The target is bacterial 3-dehydroquinate dehydratase: MHIKIINGANLNFLGIREPHIYGNTSLVDLENTISEHANKTQTDVSFFQSNVEGEIINCIQECYHQKIDGIIINPGAFTHYSYAISDAIKSVAIPIVEVHISNIYTREEFRRHSVTANACVGAITGLGMAGYILALDYFKLM

The starting nanobody, numbered sequentially along its chain, is: EVQLVESGGGVVQPGGSLRLSCVASRIDVEYAAMAWYRQTPGNQRDWLATIMGKDIRHYADSVKGRFTVSRDNAKNTVYLQMNSLRPEDTALYYCRDDVLEYWGQGTLVTVSS

Structure prediction before any mutation:
């Protein structure tokens, strides 16, 4: 089973403020943590991050061509306004789980709305970086 | 390290105007959900305005029509134009990346005669 992890805009700067706990980059540390968990559960993972909406769309479509079994996506700010990413998710017959590090339901009404999650099989919000691990485990239970 | 640095606060008379700036480092404000908040002593930080996407802007009812959020992607800077200021607008004003949850240090605005 091969799962693609996609992180959207500015998520390459995730968690840099705490280098004494997690080293110099938390996205790389997150990816290492996900990879270690995937190895224990005999799951292959690959990673992609972009600030560019069109590159995220191309990545989703490439997952279809590569016959990727599932996608975990954190769209960042695109969550709230990118109908193009939502359309890309709808266009591939791949189960996609949306992840948010923070709890979007504690926010203003327009921030509680995800235009991309409507196209996903489910969403995990507010559980920090553990949300990625939980989403990976979801695919193992399918 | 992501840093958000607010400036432009000061003392102004009722009915006056101020323009706040927030310079971001490391992140690209063009692709962010950037927001302004304010806080009075003993209270929670109140959301005021957010800018995201091409030019999607949202405002709290308390400031709609008086405050305008904007940005300059070339300078990686977000602005809050505050018009028709009132004494109840006196607060510490914060810039925030709402997705990554990084806060600036704040800039003080005082509206008094």
């Amino acid at each position: 089973m091969h799962i693609k992890i996609i992180n959207g805009a500015n998520l390459n700067f995730l968690g840099i403020r705490e280098p004494h706990i997690y080293g110099n980059t938390s996205l790389v540390d997150l990816e290492n943590t996900i990879s270690e968990h995937a190895n224990k559960t005999q799951t292959d993972v690959s990673f992609f991050q972009s600030n560019v909406e069109g590159e995220i769309i191309n990545c989703i479509q490439e997952c279809y061509h590569q016959k990727i079994d599932g996608i975990i996506i954190n769209p960042g700010a695109f969550t709230h306004y990118s109908y193009a990413i939502s359309d890309a998710i709808k266009s591939v017959a791949i189960p996609i789980v949306e992840v948010h590090i923070s709890n979007i339901y504690t926010r203003e009404e327009f921030r509680r709305h995800s235009v991309t999650a409507n196209a996903c099989v489910g969403a995990i919000t507010g559980l920090g970086m553990a949300g990625y691990i939980l989403a990976l485990d979801y695919f193992k239970l399918m | 390290e992501v840093q958000l640095v607010e400036s432009g606060g000061g003392v102004v008379q009722p009915g006056g105007s101020l323009r706040l700036s927030c310079v971001a480092s490391r992140i690209d404000v063009e692709y962010a959900a950037m927001a302004w908040y304010r806080q009075t002593p003993g209270n929670q930080r109140d959301w005021l305005a957010t800018i995201m996407g091409k030019d999607i802007r949202h405002y709290a009812d308390s400031v709609k029509g008086r405050f305008t959020v904007s940005r300059d992607n070339a300078k990686n800077t977000v602005y809050l134009q505050m018009n028709s200021l009132r004494p109840e607008d006196t607060a510490l004003y914060y810039c925030r990346d709402d997705v990554l949850e990084y806060w600036g240090q704040g800039t003080l605005v005082t509206v008094s005669s």

All structures and binding effects here are computed, and however plausible, none has been measured.

What happens when the binder takes D28->N/Y31->N in CDR1 and Y102->D in CDR3?

Result: Predicted binding is about the same, and the starting design remains the current lead. Binder position 28 still hydrogen-bonds to target N10 through its backbone. N31 only grazes target N51, where Y31 rested, and D102 gives up the tyrosine's contacts with target F13, G15 and R17. New contacts elsewhere, including a hydrogen bond from binder T50 to target E108, may offset these losses.

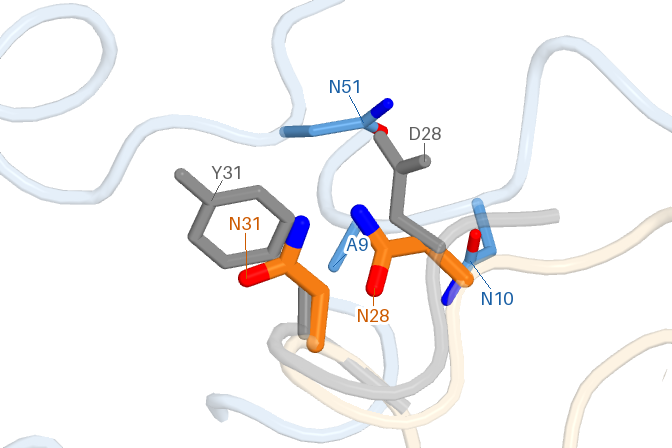
Y31->N and D28->N near target A9, N10 and N51, with old side chains gray, new ones orange and target residues blue. Throughout, dashed lines are the polar contacts of just the one model drawn; a bond that most other predictions lack is treated as absent in the text.

What does A33->L do in CDR1?

Result: It brings a predicted gain and is carried forward. The alanine hardly reaches target A77 and R111, whereas leucine lies against target H80 and R111. The longer nonpolar side chain probably fills space that alanine leaves empty.

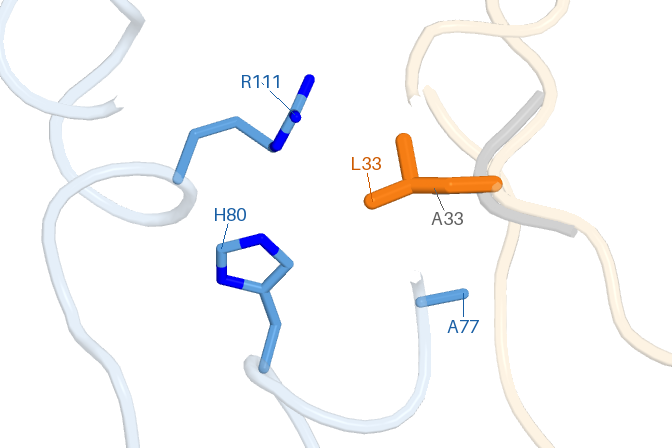
A33->L with target A77, H80 and R111.

How does D28->I/H58->Y/D98->E, spread over all three CDRs, fare?

Result: It comes out ahead in the prediction and becomes the current lead. I28 keeps the backbone hydrogen bond to target N10, Y58 takes over the histidine's place against target F110, and E98 preserves the salt bridges to target R107 and R111. Binder L33 also settles against target A77. With contacts so similar, the gain cannot be assigned to any one change.

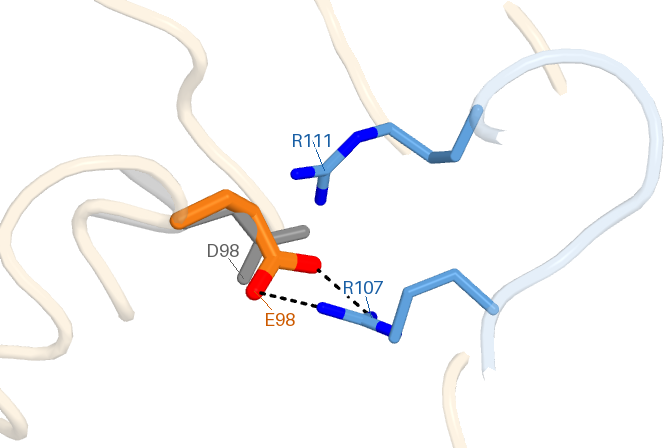
D98->E with target R107 and R111.

What comes of pairing I56->P in CDR2 with Y102->F in CDR3?

Result: Predicted binding is weaker, so neither change is kept. Proline loses the isoleucine's contact with target Y81. F102 stays against target R17 but lacks the hydroxyl for hydrogen bonds to the backbone of target F13, G15 and I16. Either loss could matter, and a new salt bridge from binder K54 to target E53 does not make up the difference.

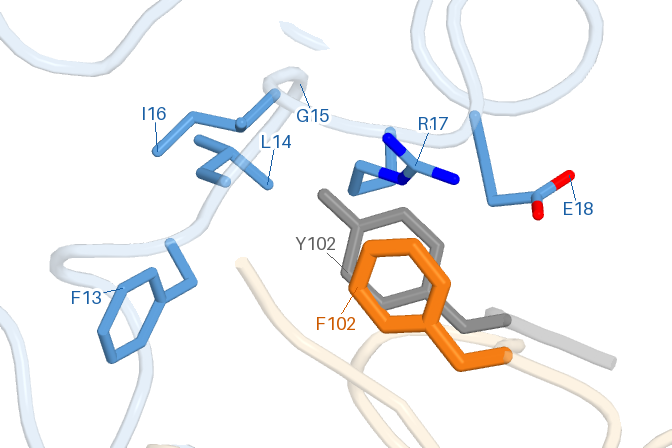
Y102->F beside target residues F13 through E18.

What about K54->Y/R57->K/E98->D, which alters CDR2 and restores the CDR3 aspartate?

Result: The calculation favors this set, and all three changes are carried forward. K54 has no lasting contact in the lead, while Y54 hydrogen-bonds to target E53 and lays its ring against target Y81. Position 57 stays clear of the target, and D98 shows a backbone hydrogen bond to target R111 in place of the salt bridges. Y54 is the likeliest contributor, though it is not tested alone.

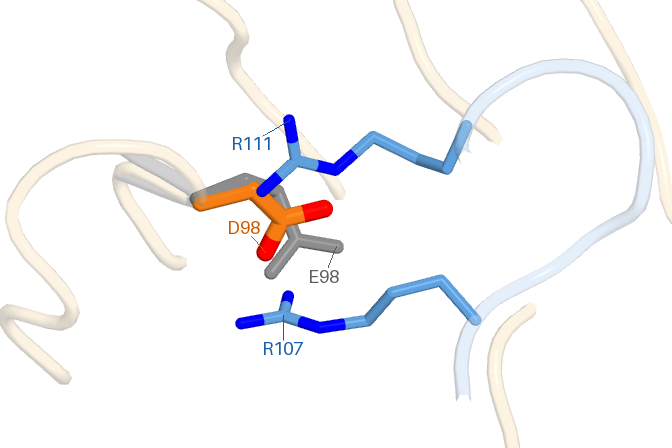
E98->D with target R107 and R111.

How does CDR2 respond to G53->A/I56->K/Y58->W?

Result: There is a large predicted loss, and the lead stands. A53 moves up against target Y81, K56 loses touch with that ring, and W58 stays on target F110. Meanwhile binder M52 leaves F110, and binder Y54 loses its hydrogen bond to target E53. The added bulk may displace the loop, but the changes cannot be separated.

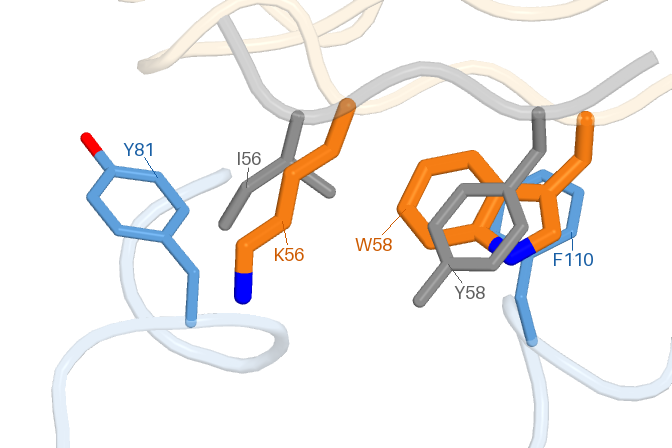
Y58->W and I56->K with target Y81 and F110.

Where does Y54->I/Y58->V/D98->Y leave the design?

Result: It falls far behind in the prediction and is dropped. The model cannot place this binder reliably, so its contacts are unknown. The changes remove the tyrosines that meet target E53, Y81 and F110, along with the acid near target R107 and R111, and any of these might contribute.

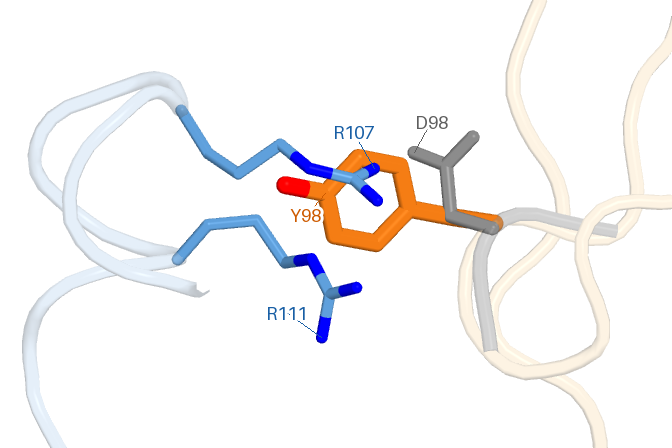
D98->Y near target R107 and R111, with the variant laid onto the earlier design's pose.

What is the effect of reversing a CDR3 charge with R96->D?

Result: The variant is expected to be a weaker binder, so R96 stays. The arginine sits near the like-charged target R107, which makes an acid look attractive, but the short aspartate scarcely reaches R107 and forms no salt bridge. Binder Y102 also slips off target I16. The contacts do not fully explain the loss; R96 may help shape its own loop.

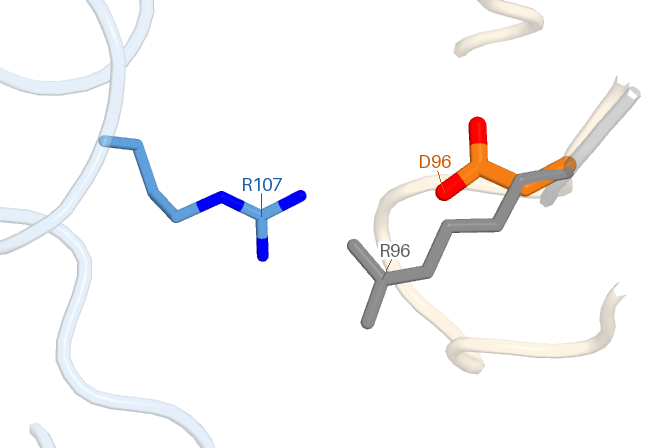
R96->D with target R107.

How does L100->F in CDR3 compare with the lead?

Result: It is disfavored by the calculation and set aside. Leucine nestles among target N10, L11, F13 and L14, while phenylalanine retains only N10 and L11. Binder V2 and I27 lose F13 as well, suggesting that the rigid ring fits this largely nonpolar patch poorly and disturbs its neighbors.

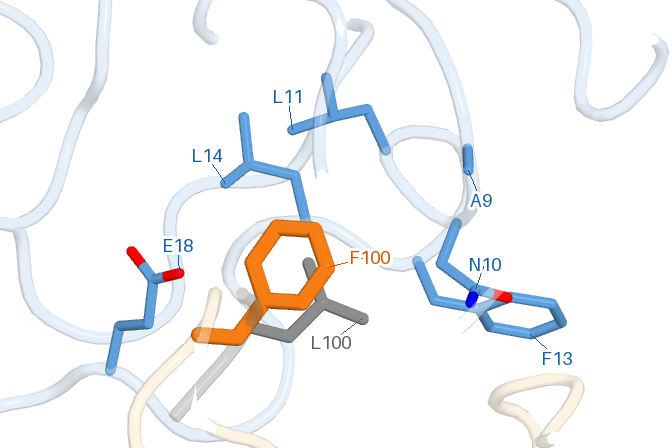
L100->F with target A9, N10, L11, F13, L14 and E18.

What follows from I28->T/Y54->G/Y58->H in CDR1 and CDR2?

Result: The prediction shows a loss, leaving the lead as it is. T28 keeps the backbone hydrogen bond to target N10, and H58 still meets target F110. G54, lacking a side chain, forfeits the bond to target E53 and only brushes target Y81, which makes it the most plausible cause.

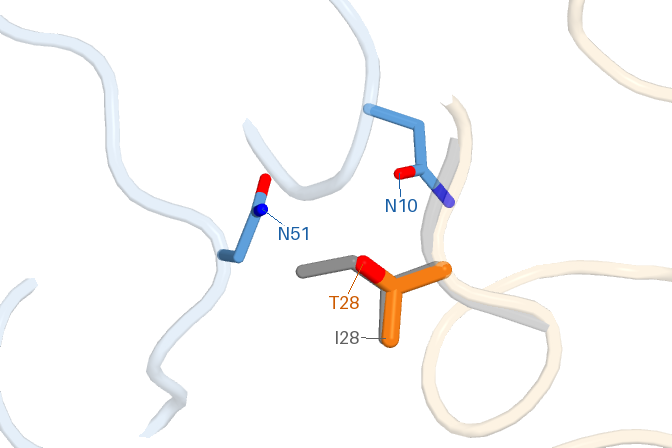
I28->T with target N10 and N51.

What does V99->Y bring to CDR3?

Result: Predicted binding weakens, and valine is retained. Tyrosine keeps the contacts with target G76 and A77 and adds hydrogen bonds to target N74 and H100. However, binder I27, L33 and L100 lose contact with target F13, H80 and L11, respectively. The larger residue seems to make its new bonds at the expense of the surrounding fit.

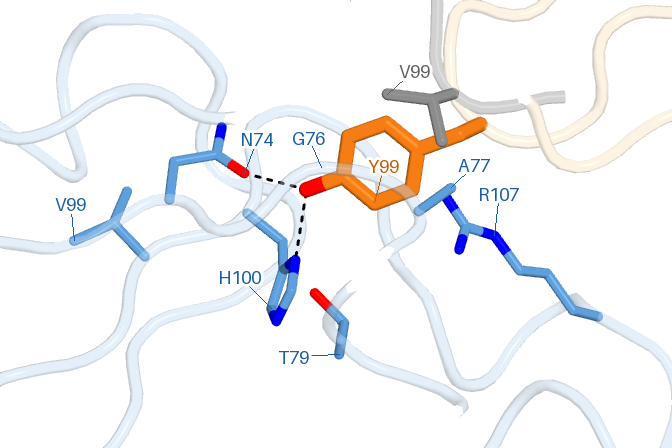
V99->Y with target N74, G76, A77, T79, V99, H100 and R107.

What does Y58->V in CDR2 do by itself?

Result: The prediction is essentially unchanged, and the lead keeps Y58. Valine still touches target F110, so an aromatic ring appears unnecessary here. This also suggests that the large predicted loss with Y54->I/Y58->V/D98->Y depends on at least one of the other two changes.

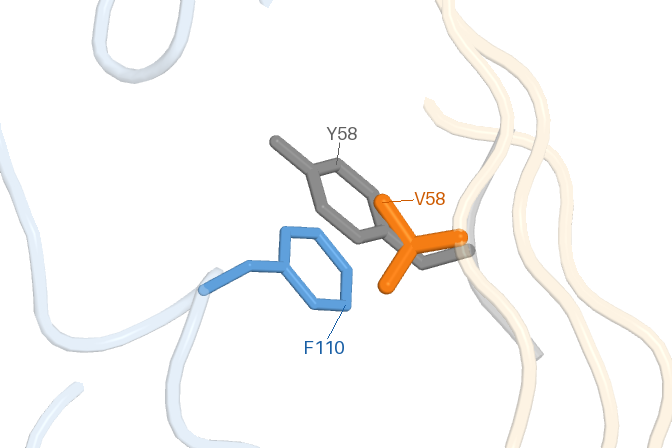
Y58->V with target F110.

How do Y31->D in CDR1 and R96->Y in CDR3 work out together?

Result: Predicted binding is much weaker, and both are discarded. D31 gives up the tyrosine's contact with target N51 and merely skims nearby residues, including target A9, F78 and Y81. Y96 hardly reaches target R107. An unpaired charge beside nonpolar groups may be costly, but losing R96 could also contribute, as it does when replaced by aspartate.

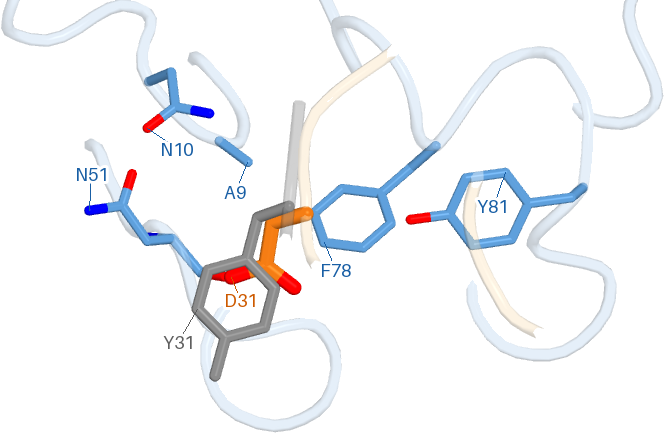
Y31->D with target A9, N10, N51, F78 and Y81.

What happens with Y31->V in CDR1 and Y102->W in CDR3?

Result: This pair is expected to make a stronger binder and becomes the current lead. V31 leaves target N51 to fit against target A9 and F78, and gains a backbone hydrogen bond to target Y81. W102 covers target I16 and R17, without the tyrosine's hydrogen bonds to the target backbone. Improved nonpolar contact at either position may explain the gain, even though binder I56 and L100 lose some contacts.

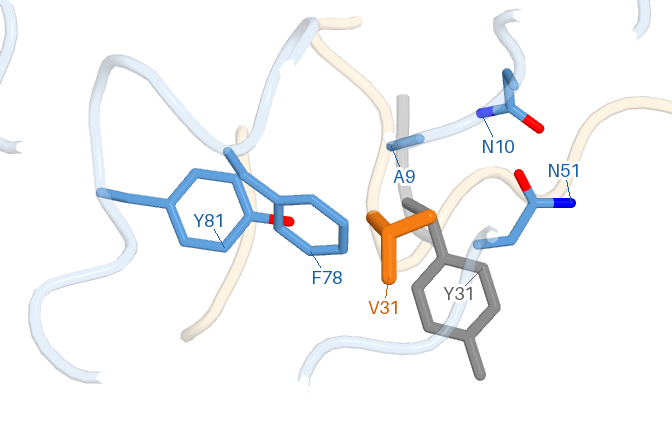
Y31->V with target A9, N10, N51, F78 and Y81.

How does L33->Q/I56->V/L100->S, with a change in each CDR, turn out?

Result: The calculation strongly disfavors it, so the lead is unchanged. Q33 keeps target R111 but loses target H80, and S100 gives up the leucine's close fit against target N10 and F13. V56 makes no lasting contact, though I56 was already marginal. Making both leucines polar probably accounts for much of the loss.

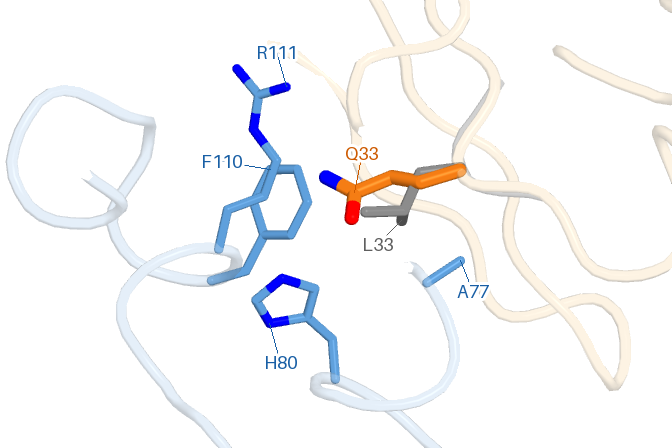
L33->Q with target A77, H80, F110 and R111.

The best design overall carries D28->I/Y31->V/A33->L/K54->Y/R57->K/H58->Y/Y102->W. It has a confidently modelled interface and comes out far ahead of the start in the prediction. Its sequence is: EVQLVESGGGVVQPGGSLRLSCVASRIIVEVALMAWYRQTPGNQRDWLATIMGYDIKYYADSVKGRFTVSRDNAKNTVYLQMNSLRPEDTALYYCRDDVLEWWGQGTLVTVSS

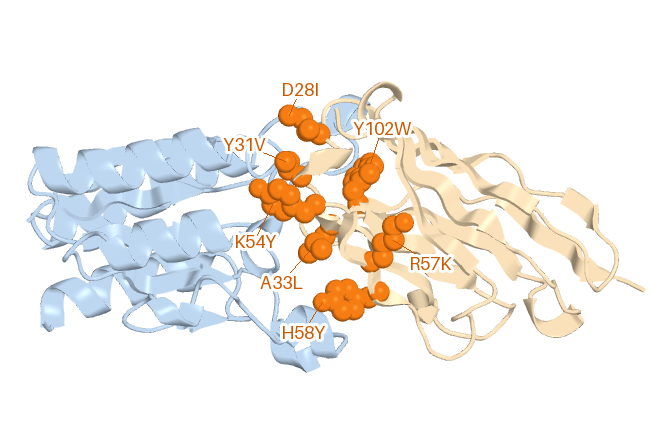
The final complex, with the target pale blue, the binder pale orange and side chains that differ from the start as orange spheres.

What does this target want from a binder?

The predictions favor nonpolar side chains sized to their sites. The clearest cases, each tested alone, are binder L33 against target H80 and R111, V99 against target G76 and A77, and L100 against target N10 and F13. With less certainty, because they arrive with other changes, the predictions also favor V31 at target A9 and F78, W102 over target I16 and R17, and Y54, whose ring and hydroxyl suit target Y81 and E53.

Binder W47, T50 and M52, never varied, surround target F110 together with position 58, where tyrosine and valine serve about equally. Binder position 28 holds target N10 through its backbone with every side chain tried. Near target R107 and R111, the favored designs keep binder Y37, an acid at 98 and R96, despite that arginine's like charge.

The predictions argue against aromatic bulk at binder positions 99 and 100 and against replacing R96. Combined changes also caution against polar residues at 33 and 100, an acid at 31, removing Y54, and crowding CDR2.